Side-chain changes in a minibinder against a DUF2480 family protein

The starting design was a 67-residue helical minibinder with no well-defined position on its target, a DUF2480 family protein from Flavobacteriales. All structures and outcomes here are a model's predictions and have not been verified by experiment.

Target sequence: MPCNPRDDYPMETPLPEPIRNRVDESGIIALDLDALTPKSKVRGLDLSAYLEQGLILREKPFRAAMAELSADDWNGSTVALHCASDAILPDWAWMLATSKLTALGARVCIGDENRTRERLLLDAIDTLDLEPYRDGRLVIKGCAQGTTAESLARIIERLQPVALSIFYGEPCSSVPVYKRPKNSR

Starting binder: NPVIDRVLAELQAEFNMSDRLARRYKKAFEKFVRKNPGISDDELEDTQYDAVEDFYGRPGHHHHHHQ

Structure prediction before any mutation:
Amino acid sequence: MPCNPRDDYPMETPLPEPIRNRVDESGIIALDLDALTPKSKVRGLDLSAYLEQGLILREKPFRAAMAELSADDWNGSTVALHCASDAILPDWAWMLATSKLTALGARVCIGDENRTRERLLLDAIDTLDLEPYRDGRLVIKGCAQGTTAESLARIIERLQPVALSIFYGEPCSSVPVYKRPKNSR
Amino acid sequence: NPVIDRVLAELQAEFNMSDRLARRYKKAFEKFVRKNPGISDDELEDTQYDAVEDFYGRPGHHHHHHQ
């Protein structure tokens, strides 16, 4: 019964780190997508702000604007680098902005903030240590920013080879997604 | 818009612009006109040349600033 999970440890004031919430006595392991979501700040940089008439990117003013970006604002951030207008930016503009932001200690994703959060979740899924889930009965839950059909598909691809079973949803209203075949007969 | 279609065809020929990129520019210029309904035909033409020439790294020497 996924409604009665318990920790493997004596319950007390646990650390605030994102860990699996509970493993109940039936061995169900909850994977909370919100706990996978990186806590780093996502901050947008909209290159349309540097356009003349909303269409034209002038090289010298753009280089000057990039030189004015400050580490105080960007260090440690994940930057959603995008252009909100329909202007067509040359490839070098994206490269120059990325180069400057990287030098300031930021990580860059091309796209709006939602796309950037999806990228962060996908990266977390791709680097997830799978051993805690091996042979486990898993319930995937949560509505993390960045959850999409793509990220949900990816988590299944990563977990299915090691899991005994995978359900999606909340403990009392989950939907079965995968169950390992019986190797008999 | 006939100004967009004509000028974009000229730019496409001049820069060997792909059909895909040309369609993107047409959409962008149509939106620009909707946001600037009083724009003159001459200003719209100059804007199109300026935008595309800057994209290709050839700012305004032949059309936008030529007199």

Each round changed the best design so far, called the parent sequence, and was compared with it.

Round 1 tried Phe55Met in the binder's third helix, and predicted affinity decreased. An aromatic ring gave way to a flexible chain, but neither version sat reliably on the target, so contacts could not explain the result.

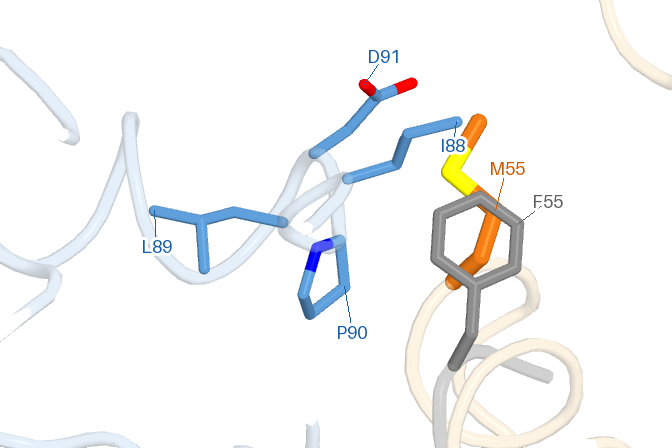
Phe55Met near target Ile88, Leu89 and Pro90, with the old side chain gray, the new one orange and target residues blue. Each close-up shows one of several predicted models, with close polar atoms joined by dashes; some don't hold up in repeat predictions, and the text doesn't count them.

In round 2, Tyr25Arg in the second helix lowered predicted affinity. It replaced a ring with a positive charge, and the binder's placement remained too uncertain to say why that mattered.

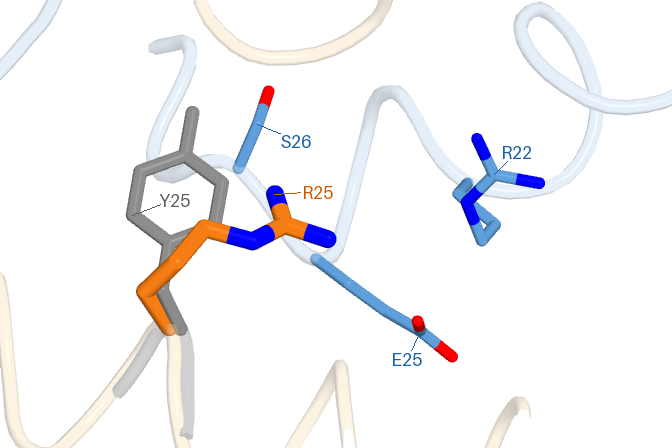
Tyr25Arg near target Arg22, Glu25 and Ser26, with the old binder superimposed on the new pose.

Round 3 combined Phe32Met + Ala51Trp, in the second and third helices, and predicted affinity fell. There was still no dependable binding mode, and the effects of the two changes could not be separated.

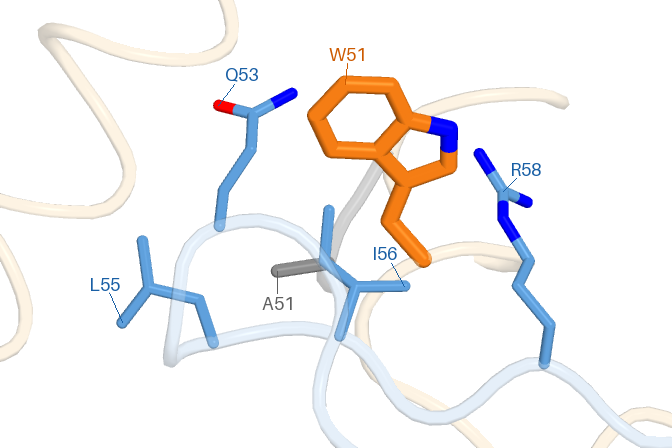
Ala51Trp near target Gln53, Leu55, Ile56 and Arg58.

With Arg20Glu + Ala28Gln in round 4, both in the second helix, predicted affinity increased. The binder now took up a defined position. Its Gln28 hydrogen-bonded to target Asp86, including the backbone, and packed against Asp86 and Ile88, while its Glu20 made no lasting contact. Glutamine offers reach and a hydrogen-bonding amide that alanine lacks, though neither change was tested alone. The pair became part of the parent sequence.

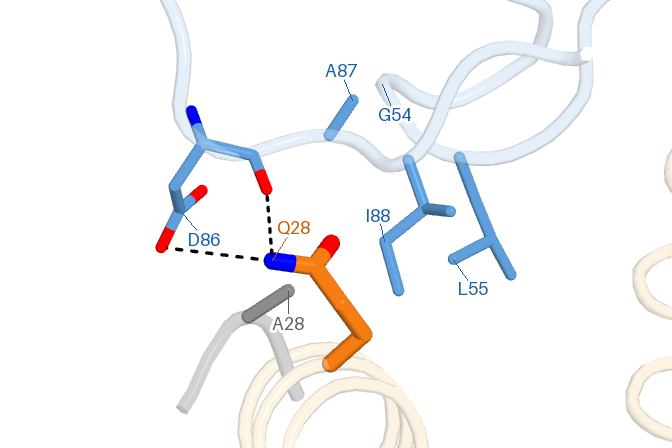
Ala28Gln near target Leu55, Asp86, Ala87 and Ile88.

Phe55Gln, in round 5, decreased predicted affinity. The binder's phenylalanine had covered target Ile88, Leu89 and Pro90, whereas glutamine reached only Pro90. A polar amide was probably a poor partner for this nonpolar loop.

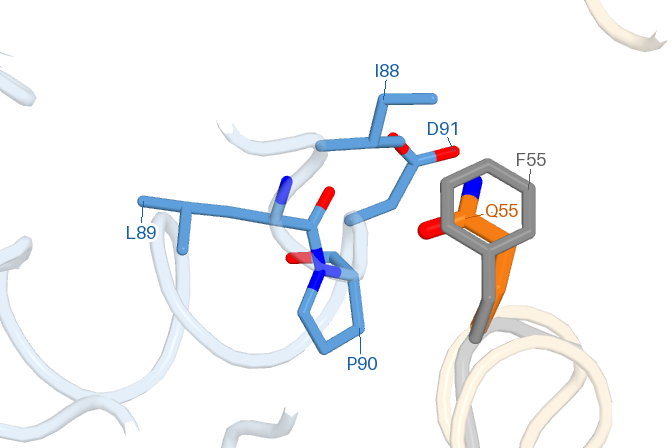
Phe55Gln beside target Ile88, Leu89 and Pro90.

Round 6 tested Glu43Lys in the third helix and left predicted affinity essentially unchanged. Neither side chain held a contact with the target, which likely explains why reversing the charge mattered so little. The parent sequence kept its glutamate.

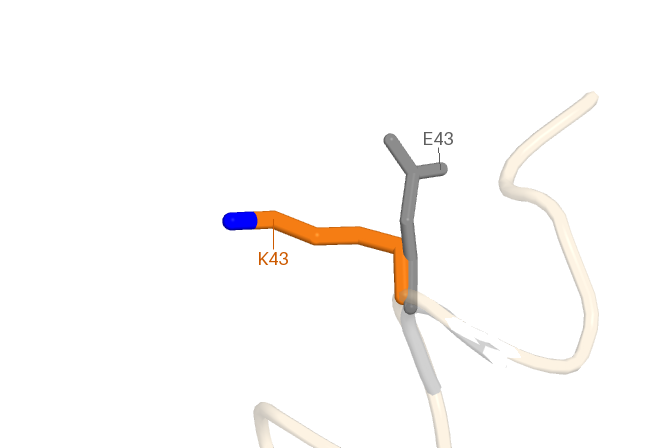
Glu43Lys, with no target residue near enough to draw.

Round 7 made Ala51Ser, and predicted affinity dropped sharply. The binder's alanine had rested against target Ile56, and with serine the complex lost its defined arrangement. Burying a hydroxyl against a hydrocarbon side chain may have been costly, since it means giving up hydrogen bonds to water.

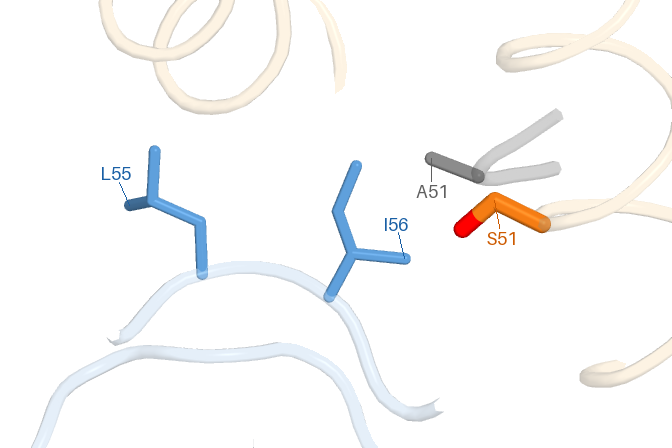
Ala51Ser beside target Leu55 and Ile56.

Arg24Lys + Phe55Gln, in round 8, brought a large decrease in predicted affinity. Binder Arg24, in the second helix, had lain against target Ile88, as had Phe55, and the variant could no longer be placed reliably. Phe55Gln alone had cost less, which suggested that lysine added to the damage despite keeping the charge.

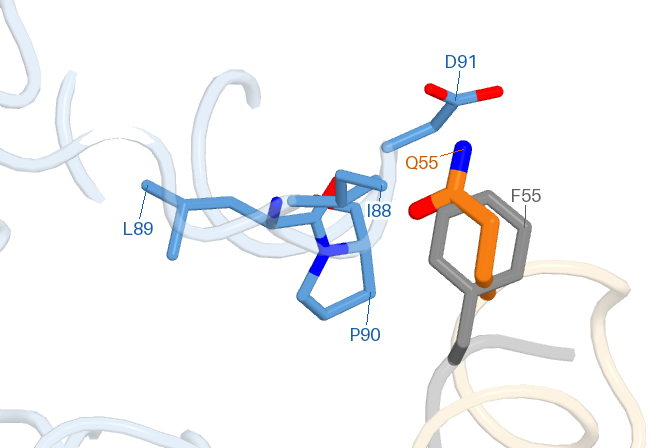
The Phe55Gln change of this pair, beside target Ile88, Leu89 and Pro90.

Round 9 tried Phe55Val, and predicted affinity went down. Valine still touched target Ile88 and Pro90 but missed Leu89. It was nonpolar, yet apparently too small to span the patch.

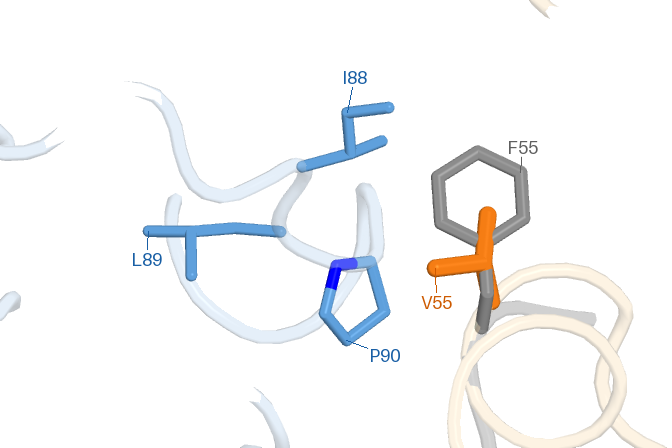
Phe55Val beside target Ile88, Leu89 and Pro90.

In round 10, Asp50Phe in the third helix reduced predicted affinity. The binder's aspartate had formed a salt bridge with target Arg58, while the ring packed against Ile56 and Arg58. The added packing seemingly did not repay the loss of the charge pair.

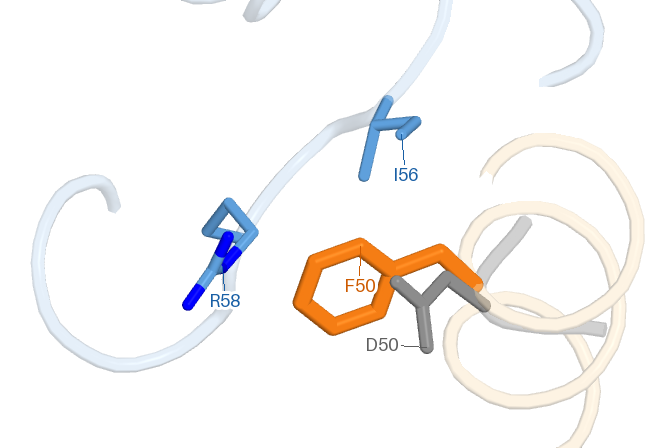
Asp50Phe beside target Ile56 and Arg58.

Round 11 tested Arg24Ile, and predicted affinity decreased steeply. Arginine's contact with target Ile88 gave way to an uncertain placement of the whole binder. A hydrophobic residue might seem a natural partner for isoleucine, but arginine's long stem and flat tip may have covered it in a way that neither isoleucine nor lysine could.

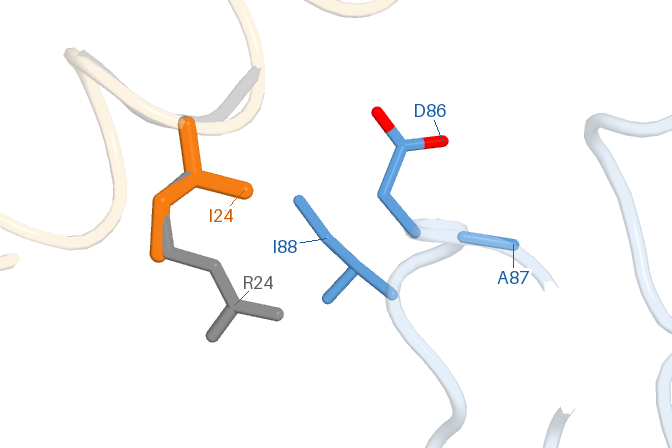
Arg24Ile near target Asp86, Ala87 and Ile88, with the variant superimposed on the earlier design's pose.

Pro59Tyr, in a binder loop in round 12, made no real difference to predicted affinity. Proline had no persistent contact, and tyrosine only grazed target Glu59 and Trp92, probably too lightly to matter. The change was not kept.

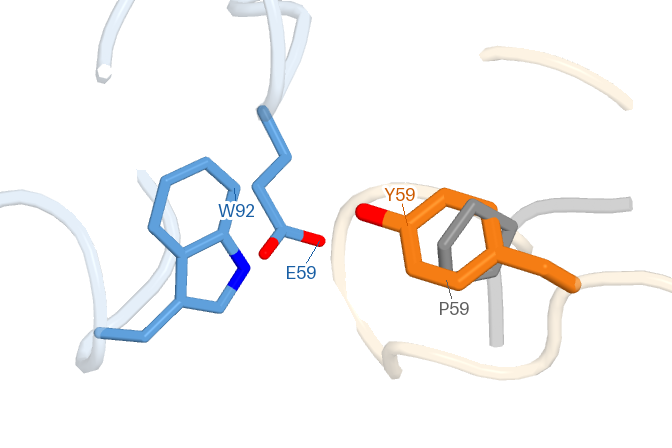
Pro59Tyr near target Glu59 and Trp92.

Round 13 made Gln28Asn, and predicted affinity declined. Asparagine kept the hydrogen bond to the backbone of target Asp86 but lost the other bond to that residue and the packing on Asp86 and Ile88. Nearby, binder Phe29 moved from target Leu55 to Ile56, binder Lys31 met Leu55, and binder Phe32 met Glu52. An amide one carbon shorter seemed to lack the reach, and the helix may have shifted in response.

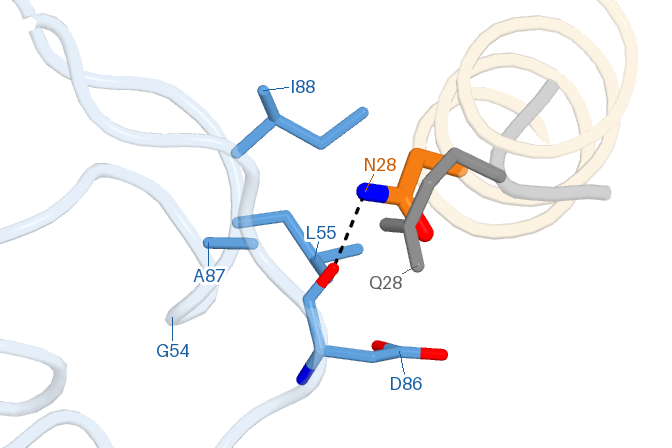
Gln28Asn near target Leu55, Asp86, Ala87 and Ile88.

Round 14 returned to Phe55Met, now in the parent sequence from round 4, and predicted affinity decreased. Methionine touched target Ile88, Leu89 and Pro90 just as phenylalanine had, so the contacts did not explain the loss. A rigid, flat ring may simply have fitted more closely.

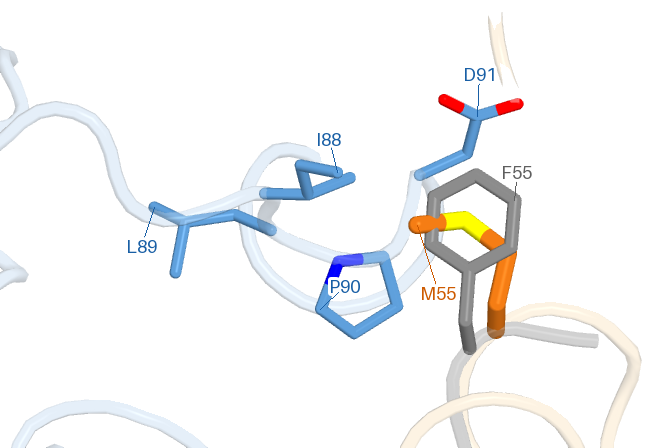
Phe55Met beside target Ile88, Leu89 and Pro90.

Ala51Leu lowered predicted affinity in round 15. Leucine kept the contact with target Ile56, but binder Phe29 lost target Leu55, binder Phe32 lost target Gln53, and the salt bridge from binder Asp50 to target Arg58 broke. The extra bulk probably wedged the surfaces apart. Together with serine, this pointed to a position suited to something both small and nonpolar.

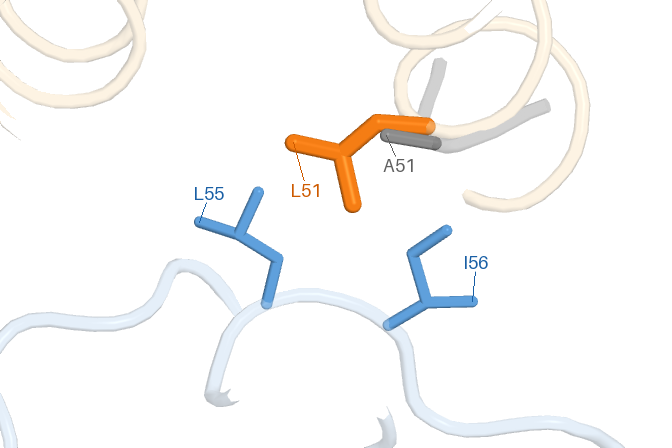
Ala51Leu beside target Leu55 and Ile56.

Round 16 tried Tyr25Trp, and predicted affinity rose. Both rings packed against target Ile88, so no new partner accounted for the gain, but the larger indole plausibly buried more nonpolar surface. Trp25 was carried into the parent sequence.

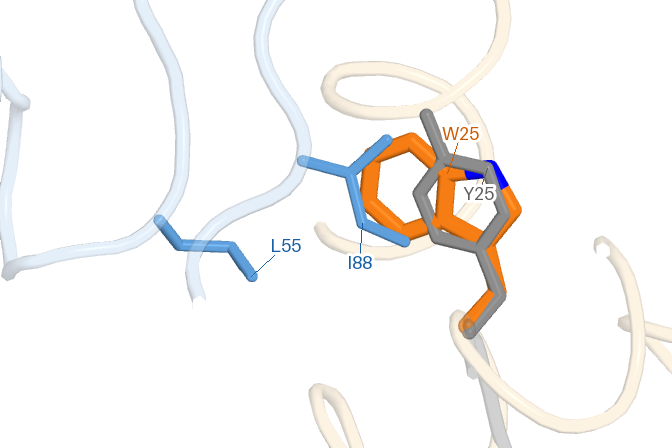
Tyr25Trp beside target Leu55 and Ile88.

In round 17, Arg24Lys + Phe55Leu cut predicted affinity by a wide margin. Lysine only brushed target Ile88, where arginine had packed, and leucine held Ile88 and Pro90 but lost Leu89. Both changes thinned the cover over the same loop, and their shares of the loss could not be told apart.

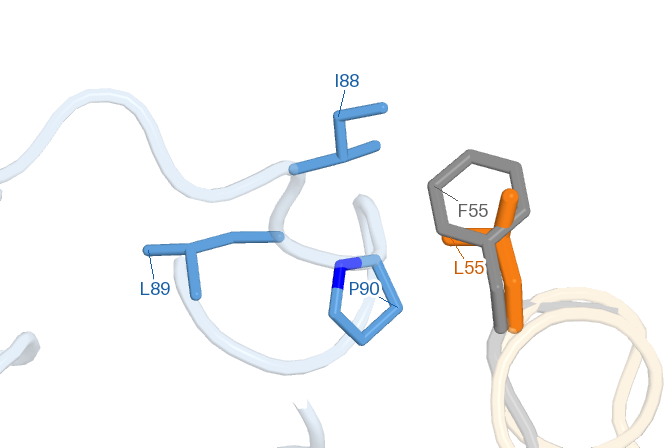
The Phe55Leu change of this pair, beside target Ile88, Leu89 and Pro90.

Round 18 made Asp54Glu in the third helix, and predicted affinity increased. The binder's aspartate had touched only target Ile56. Glutamate kept that contact, packed against and formed a salt bridge with target Arg58, and hydrogen-bonded to the backbone of target Glu59. One more carbon apparently brought the same charge within reach of these partners, and the change was kept.

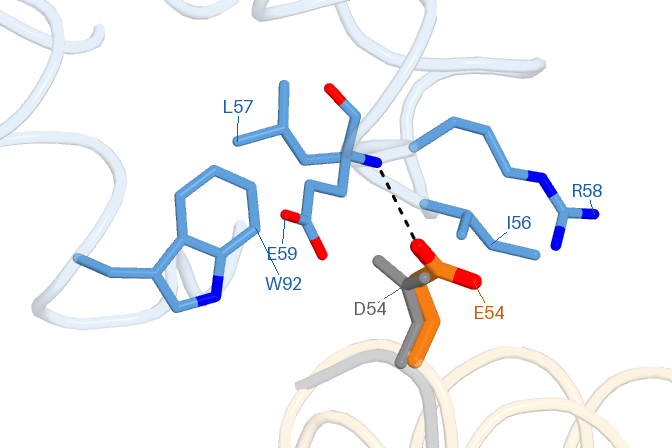
Asp54Glu near target Ile56, Arg58 and Glu59.

The best design overall was therefore the start with Arg20Glu + Tyr25Trp + Ala28Gln + Asp54Glu. Its predicted affinity was far higher than the starting design's, and its modelled interface was well defined.

Final binder: NPVIDRVLAELQAEFNMSDELARRWKKQFEKFVRKNPGISDDELEDTQYDAVEEFYGRPGHHHHHHQ

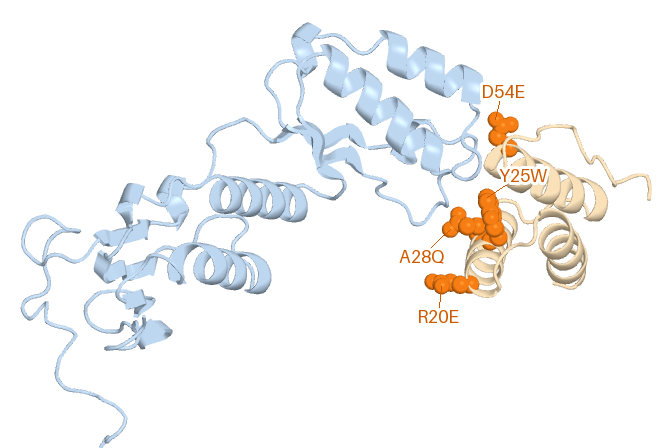
The whole final complex, with the target pale blue, the binder pale orange and the side chains that differ from the start as orange spheres.

The predictions favored a binder whose second and third helices covered two largely nonpolar target loops. Around target Ile88 sat binder Leu21, Arg24, Trp25, Gln28 and Phe55, the last extending over Leu89 and Pro90. Large aromatic rings were preferred at binder positions 25 and 55, and arginine at 24. On the other loop, binder Phe29 and Phe32 packed against target Leu55, while a small, nonpolar Ala51 fitted against Leu55 and Ile56.

Beside these patches, the predictions favored polar side chains long enough to meet their partners. Target Asp86 took hydrogen bonds from binder Gln28 and a salt bridge from Lys31, and target Arg58 paired with the binder's acidic Asp50 and Glu54. They argued against replacing binder Phe55 with a smaller or more flexible residue, replacing Arg24, shortening Gln28, trading the charge at 50 for a ring, or adding bulk or polarity at 51. The changes tried at binder positions 43 and 59, away from the main contacts, offered no predicted gain.